# Tuning a helical minibinder against SdhE

The target is the FAD assembly factor SdhE from a gammaproteobacterium: MDETKAAARADCERVRWRSRRGMLELDLLLVGFADKRYATLPAGLQADYRALLACDDWVVLDWLRERESPPQRLGAVVEAIREFNRGRLEP

The starting binder has 76 residues: SRERRREQLRLIRAYARNARDYGRENGGGFEEYERAAERYYREAYRASSDEEAERAYREASRVYRAFLEEVLRRRQ

Computed backbone of the complex, before any changes:
């Protein structure tokens, strides 16, 4: 029980660390999501987000900006990030 | 570790650059974010332990998050 909570906390902390990419436009999309939404995602979407973080920054940005379609497996998590950010980044 | 410390330094430098570039492109008003990130970069660079560097990184990250929130606020 304590080990399960510790593992979940460690996972969230690692994800927050990895979500800070140093690229402004990507950080605007990921940092708040990682801090506020990731912990409440179903485990399957959490795993998809972790897989997304392993992808190249420019590729991820293209998916999030709808310039390219994500792989089918990442579609739901990409949409979750877009939904979290809707109305916050529109010019 | 050395790799972790190197990545922390890279990120803090990116934070300062992002604040500078955004401010220059958007009428100014973000200079204090750049200055704070530059200060924390120097603290992390000069740190005598990984824990000192980590503290500087956490402070730089806190400032950067405030910068990101301000950018988002202005776009609304």
């Amino acid at each position: 029980m304590d080990e399960t909570k510790a593992a979940a906390r460690a996972d969230c902390e690692r994800v927050r660390w990895r979500s800070r990419r140093g690229m402004l436009e990507l950080d605007l999309l990921l940092v708040g999501f990682a801090d506020k939404r990731y912990a409440t995602l179903p485990a399957g979407l959490q795993a998809d987000y972790r897989a997304l973080l392993a992808c190249d920054d420019w590729v991820v940005l293209d998916w999030l900006r709808e310039r390219e379609s994500p792989p089918q497996r990442l579609g739901a998590v990409v949409e979750a990030i877009r939904e979290f950010n809707r109305g916050r980044l529109e010019p | 570790s050395r790799e972790r410390r190197r990545e922390q330094l890279r990120l803090i430098r990116a934070y300062a650059r992002n604040a500078r570039d955004y401010g220059r492109e958007n009428g100014g008003g973000f200079e204090e974010y750049e200055r704070a990130a530059e200060r924390y970069y120097r603290e992390a660079y000069r740190a005598s332990s990984d824990e000192e560097a980590e503290r500087a990184y956490r402070e730089a990250s806190r400032v950067y998050r405030a910068f990101l929130e301000e950018v988002l606020r202005r776009r609304q």

In the starting model, binder helices 1 and 3 lay across a mostly helical patch of SdhE. Helix 1 ran past the target's Trp17 and its loop from Arg20 to Met23. Helix 3 covered the target's hydrophobic Leu24, Leu28 and Val31, among charged neighbors such as Glu25, Asp27, Asp35, Lys36 and Arg88.

Nothing here was measured: every structure and outcome is a computed prediction. Each candidate was made from, and compared with, the best design so far, called the incumbent. All mutations are in the binder.

## 1. Leu68→Arg

Leu68, on helix 3, rested against the target's Asp27, Leu28 and Val31. The predicted consequence of mutating it to arginine was much worse binding. The complex could not be modelled reliably, perhaps because a long, charged side chain suits this largely greasy spot poorly, even with Asp27 nearby.

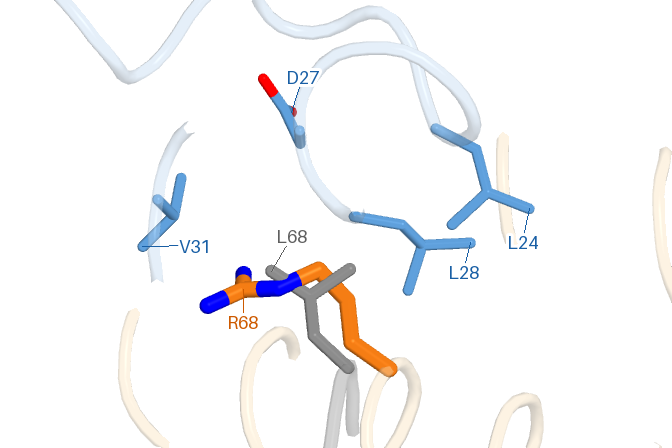
Leu68→Arg beside target Leu24, Asp27, Leu28 and Val31, with the old side chain gray, the new one orange and target residues blue. Each close-up shows one of several predicted models, with close polar atoms joined by dashes; the text counts only contacts that most of the models share.

## 2. Val71→Leu

Val71, a turn further along, touched the target's Leu28. Leucine here presumably made the binder far inferior to the incumbent. No dependable binding arrangement emerged. Both residues are hydrophobic, so the extra bulk may have been more than the space allowed.

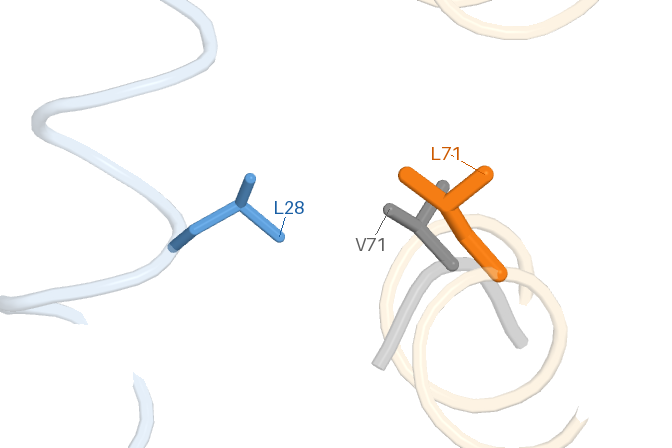
Val71→Leu near target Leu28, with the variant laid onto the earlier design's pose.

## 3. Leu11→Phe

Leu11, on helix 1, only grazed the target's Trp17, Arg20, Arg21 and Gly22. With phenylalanine, the binder was expected to hold the target about as well as the incumbent. The ring settled against Arg21 and Gly22, and binder Ser61 reached Arg20, but binder Ala14 left Gly22. Gains and losses may have cancelled.

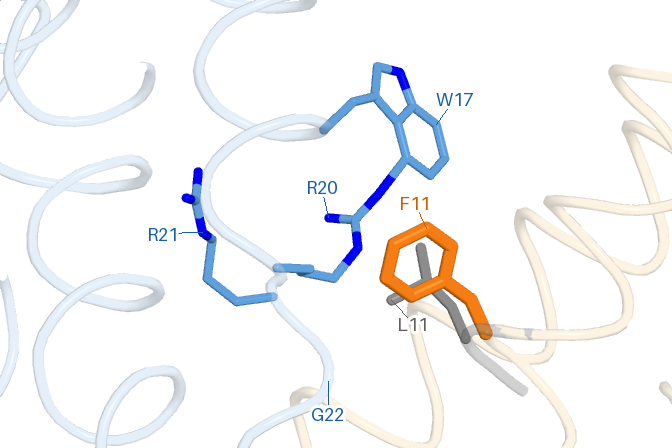
Leu11→Phe with target Trp17, Arg20, Arg21 and Gly22.

## 4. Glu7→Leu

Glu7, on helix 1, leaned on the target's Trp17. Replacing it with leucine was likely a setback. Leucine kept the tryptophan contact, while binder Ala14 lost Gly22. That hints at a shift in helix 1, though the same loss cost nothing evident in candidate 3.

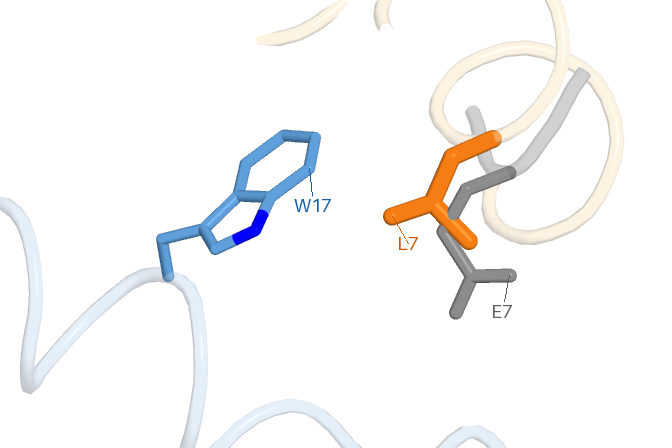
Glu7→Leu next to target Trp17.

## 5. Tyr64→Val/Leu72→Phe

On helix 3, Tyr64 lay against the target's Asp27 and hydrogen-bonded to it, while Leu72 nestled among target Leu28, Arg88 and Leu89. Modelled binding worsened sharply with this pair, and the binder's placement became uncertain. Valine cannot make tyrosine's hydrogen bond and phenylalanine may crowd its neighbors, but the effects cannot be separated.

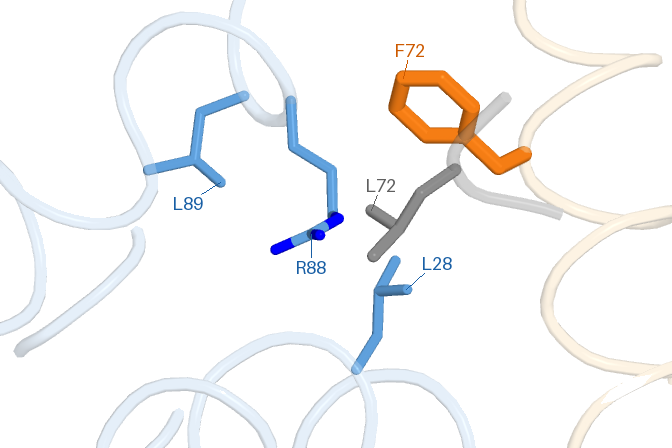
The Leu72→Phe mutation among target Leu28, Arg88 and Leu89.

## 6. Gln8→Phe/Arg10→Phe

On helix 1, Gln8 had no lasting target contact and Arg10 just brushed the target's Arg21. Two phenylalanines left the binder far behind the incumbent in predicted binding. Phe8 only skimmed Trp17, Phe10 found no steady partner, and binder Tyr22 came away from target Leu24. The rings gained almost nothing, and one or both may have disturbed the helix's seating.

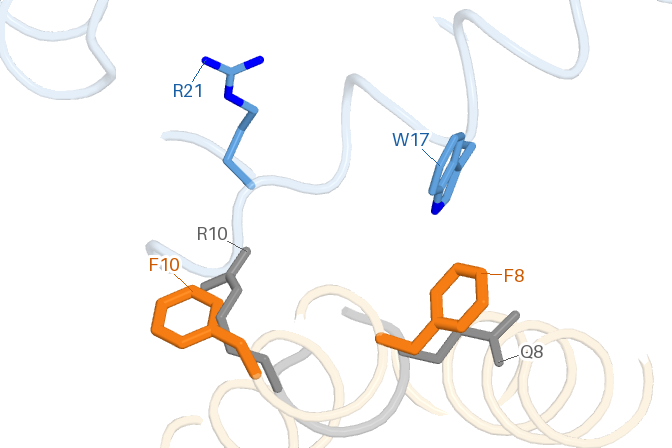
Gln8→Phe/Arg10→Phe with target Trp17 and Arg21.

## 7. Leu68→Ile

This mutation swapped the leucine touching target Asp27, Leu28 and Val31 for its isomer. The binder was predicted to grip much more loosely. Isoleucine kept Asp27 and Leu28 but missed Val31. It branches closer to the backbone than leucine does, which suggests that shape matters here as well as hydrophobicity.

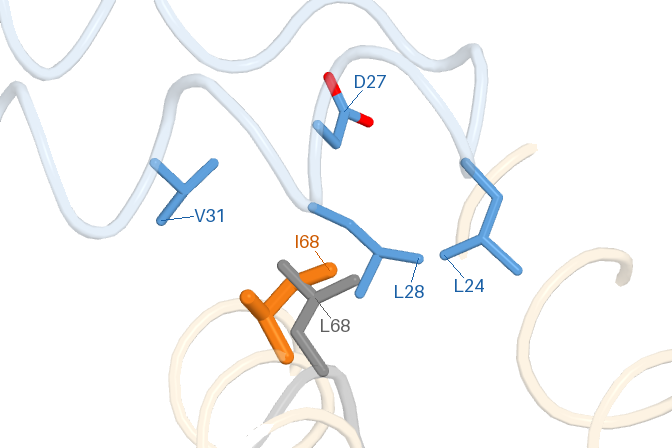
Leu68→Ile with target Leu24, Asp27, Leu28 and Val31.

## 8. Ala14→Tyr/Leu72→Phe

Ala14, on helix 1, sat against the target's Gly22, and Leu72 against Leu28, Arg88 and Leu89. Enlarging both was likely a major step backward. The prediction gave no trustworthy complex. An alanine facing a glycine implies a close approach with little room for tyrosine, although Phe72 could equally be responsible.

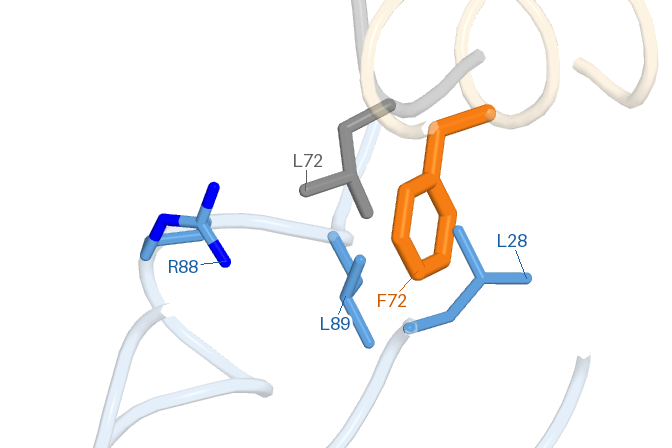
The Leu72→Phe mutation with target Leu28, Arg88 and Leu89.

## 9. Leu68→His/Leu72→Phe

These leucines together covered target Leu28, with Leu68 also reaching Asp27 and Val31, and Leu72 reaching Arg88 and Leu89. With rings at both positions, computed binding fell steeply and no convincing arrangement was found. Flat, rigid side chains may fit this surface badly, though Phe72 was never tested alone.

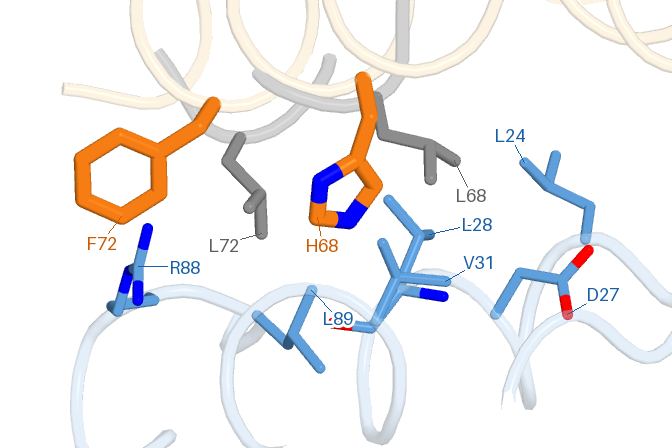
Leu68→His/Leu72→Phe laid onto the earlier design's pose, with target Leu24, Asp27, Leu28, Val31, Arg88 and Leu89.

## 10. Asn18→Thr

Asn18, on helix 1, hydrogen-bonded to the backbone of target Gly22 and touched Leu24. Threonine presumably made a far poorer binder than the incumbent. Its position on the target was left unresolved. Threonine is polar too, but is probably too short to reach the backbone as asparagine's amide did.

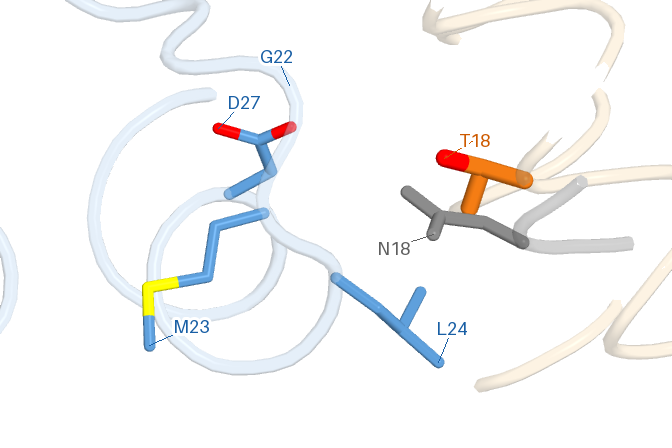
Asn18→Thr beside target Gly22, Met23, Leu24 and Asp27.

## 11. Leu68→Asn/Gln76→Ser

Leu68 spanned target Asp27, Leu28 and Val31, while Gln76, at the binder's tip, lightly touched Gly87 and Arg88. This candidate was expected to bind much more weakly. Asn68 retained only Leu28, Ser76 had no steady contact, and binder Arg75 lost its salt bridge to target Glu25. Given the earlier results at position 68, losing that leucine is the likelier cause.

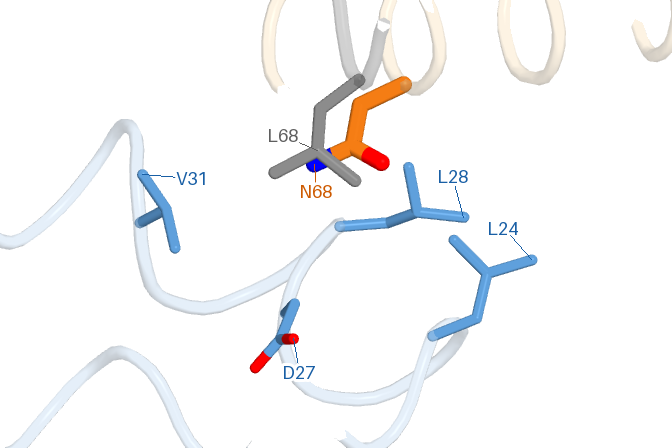
The Leu68→Asn mutation with target Leu24, Asp27, Leu28 and Val31.

## 12. Arg58→Glu/Arg74→Ala

Neither of these helix 3 arginines made steady contact with the target. Mutating both was likely an improvement, and the candidate became the incumbent. The new residues made no steady contact either, but binder Leu11 settled onto target Trp17 and binder Glu69 gained a salt bridge to Lys36. Less positive charge may suit this arginine-rich site, though the contacts give no direct explanation and neither mutation can claim the credit.

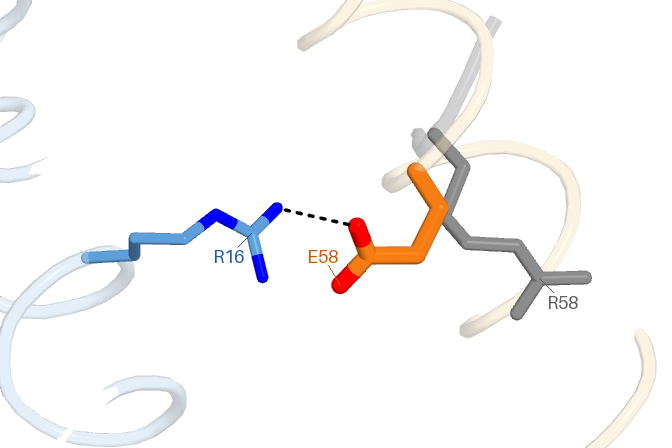
The Arg58→Glu mutation with target Arg16.

## 13. Arg65→Val

Binder Arg65, on helix 3, formed a salt bridge with target Asp35 but, in the incumbent, also sat near the like-charged Arg20. With valine, predicted binding improved, and the mutation was carried forward. Val65 made only glancing contact with Arg20, Val31 and Asp35. Relief from repulsion apparently outweighed the lost salt bridge.

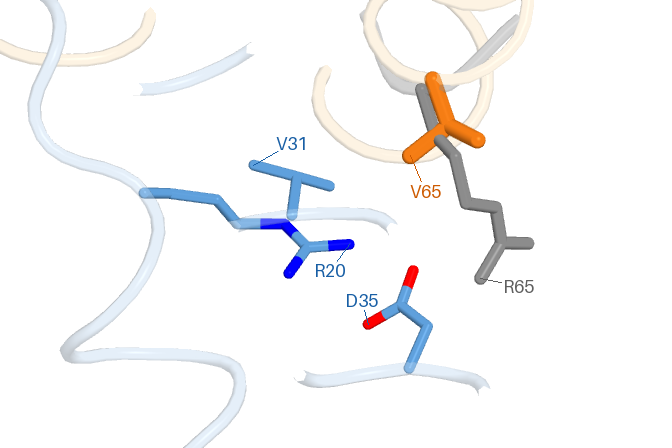
Arg65→Val with target Arg20, Val31 and Asp35.

## 14. Tyr64→Lys/Arg75→Tyr

Tyr64 hydrogen-bonded to target Asp27, and Arg75, near the end of helix 3, paired with target Glu25. This combination presumably left the binder far inferior to the incumbent, and no reliable complex was obtained. Lysine could in principle pair with Asp27, but it lacks tyrosine's broad ring. Both candidates without Tyr64 fared badly, although each carried another mutation.

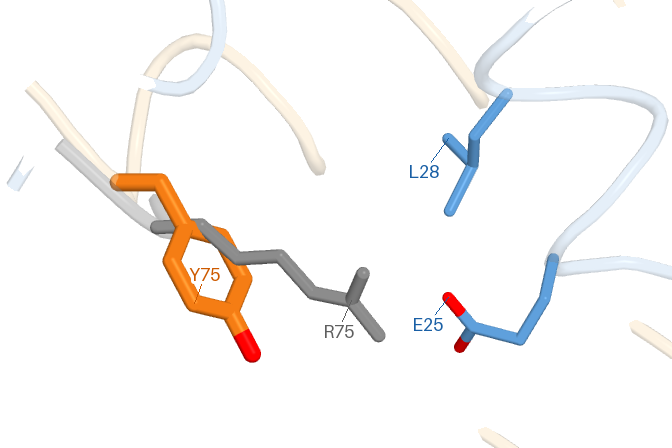
The Arg75→Tyr mutation near target Glu25 and Leu28, with the variant laid onto the earlier design's pose.

## 15. Tyr15→Arg

Tyr15, on helix 1, made only faint contact with target Arg20. The arginine variant was predicted to bind far more loosely, and could not be placed with confidence. So light a contact hardly explains this. The new charge may have repelled Arg20, or the tyrosine may have supported the binder's own fold.

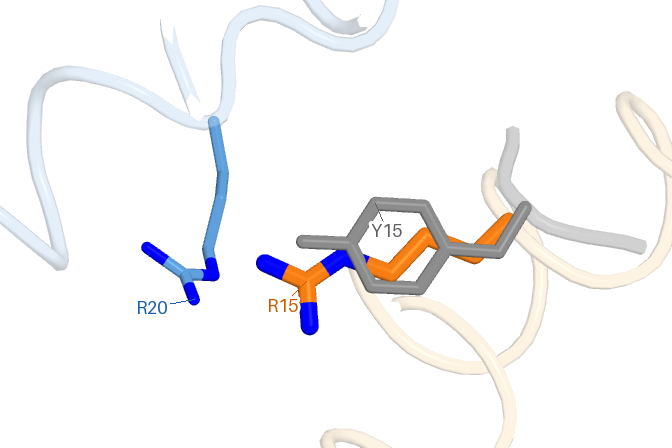
Tyr15→Arg near target Arg20.

## 16. Glu69→Tyr

Glu69, on helix 3, formed a salt bridge with target Lys36. Tyrosine was likely a wash, and the incumbent stayed. Tyr69 lay against target Val31 and hydrogen-bonded to Asp35, while binder Glu7, Gln8 and Leu11 all slipped off Trp17. The new contacts may simply have offset the lost ones.

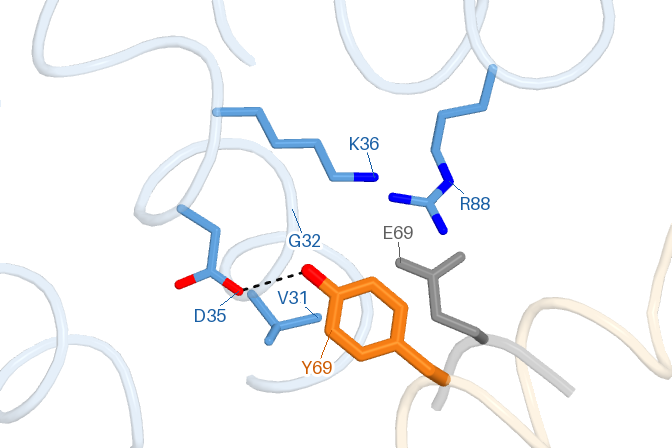
Glu69→Tyr with target Val31, Gly32, Asp35, Lys36 and Arg88.

## 17. Ser61→Asp

Ser61, on helix 3, hydrogen-bonded to target Arg20. Aspartate improved the modelled binding and joined the incumbent. The hydrogen bond became a salt bridge, and binder Leu11 also came to rest against Arg20. A negative charge probably complements that arginine better than a neutral hydroxyl, in keeping with candidate 13.

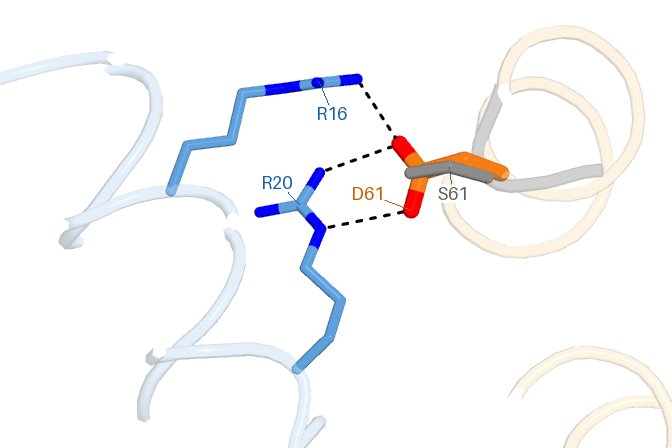
Ser61→Asp with target Arg16 and Arg20.

## 18. Tyr57→Leu/Arg75→Asn

Tyr57, on helix 3, touched target Trp17, and Arg75 paired with target Glu25. The double mutant was presumably on par with the incumbent, and was not kept. Leu57 still met Trp17, while Asn75 gave up the salt bridge and just grazed Leu89. Binder Glu58 and Asp61 moved onto Trp17 as Arg4, Glu7 and Gln8 left it, and Glu58 neared the like-charged target Glu13. The Glu25 bridge seems dispensable, at least in this combination.

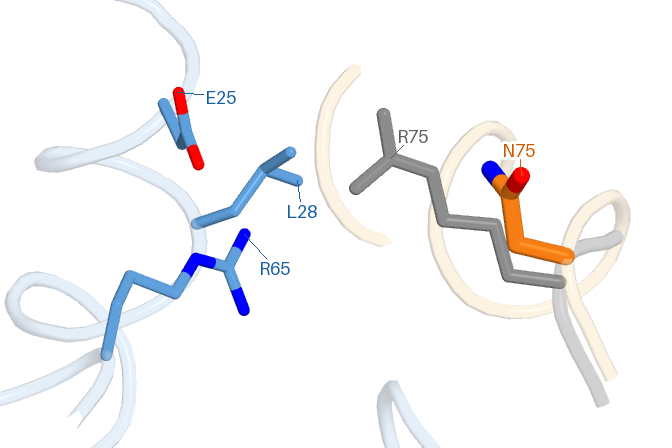
The Arg75→Asn mutation with target Glu25, Leu28 and the target's own Arg65.

## 19. Leu11→Ile/Glu69→Gln

By now Leu11 touched target Trp17 and Arg20, and Glu69 bridged to Lys36 and Arg88. With isoleucine and glutamine, expected binding was about the same, so the incumbent remained. Ile11 kept only Arg20, Gln69 merely brushed Lys36, and binder Ala14 lost Gly22. The contacts do not explain why these losses cost so little, but both positions had tolerated change before.

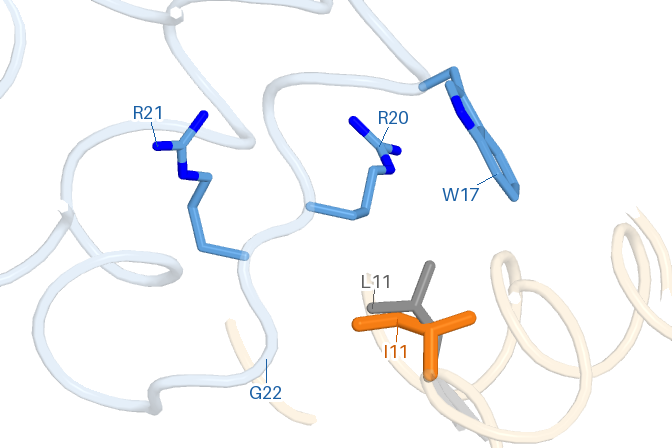
The Leu11→Ile mutation with target Trp17, Arg20, Arg21 and Gly22.

## What SdhE wants from a binder

The best design was candidate 17, carrying Arg58→Glu/Ser61→Asp/Arg65→Val/Arg74→Ala. Its interface was modelled with confidence, and its predicted binding was far better than that of the starting design.

Its sequence is: SRERRREQLRLIRAYARNARDYGRENGGGFEEYERAAERYYREAYRASSDEEAERAYEEADRVYVAFLEEVLRARQ

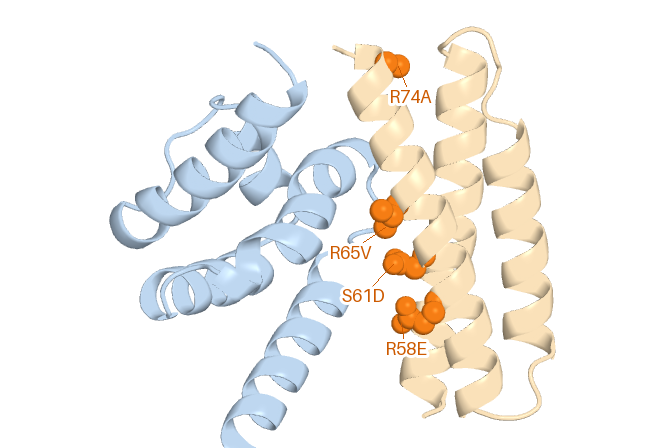
The whole final complex, with the target pale blue, the binder pale orange and side chains that differ from the start as orange spheres.

The predictions favor a closely fitted aliphatic core over target Leu28 and Val31, with leucine at binder position 68 and valine at 71. Even Leu68→Ile and Val71→Leu were costly. They also favor Asn18, whose amide reaches the Gly22 backbone, along with Tyr15 and, less strongly, Glu7. Ala14, Tyr64 and Leu72 look worth keeping, though they were only mutated alongside other residues.

The predicted gains came from changing charge around that core. Near target Arg20, the models favor an acid at binder position 61 and a small neutral residue at 65, and the paired removal of Arg58 and Arg74 also helped. Positions 11 and 69 accepted alternatives, as did 57 and 75 when changed together. The things to avoid, by these predictions, are positive charge near Arg20, extra bulk or polarity in the core, and aromatic rings added together at positions 8 and 10, where they found little to touch.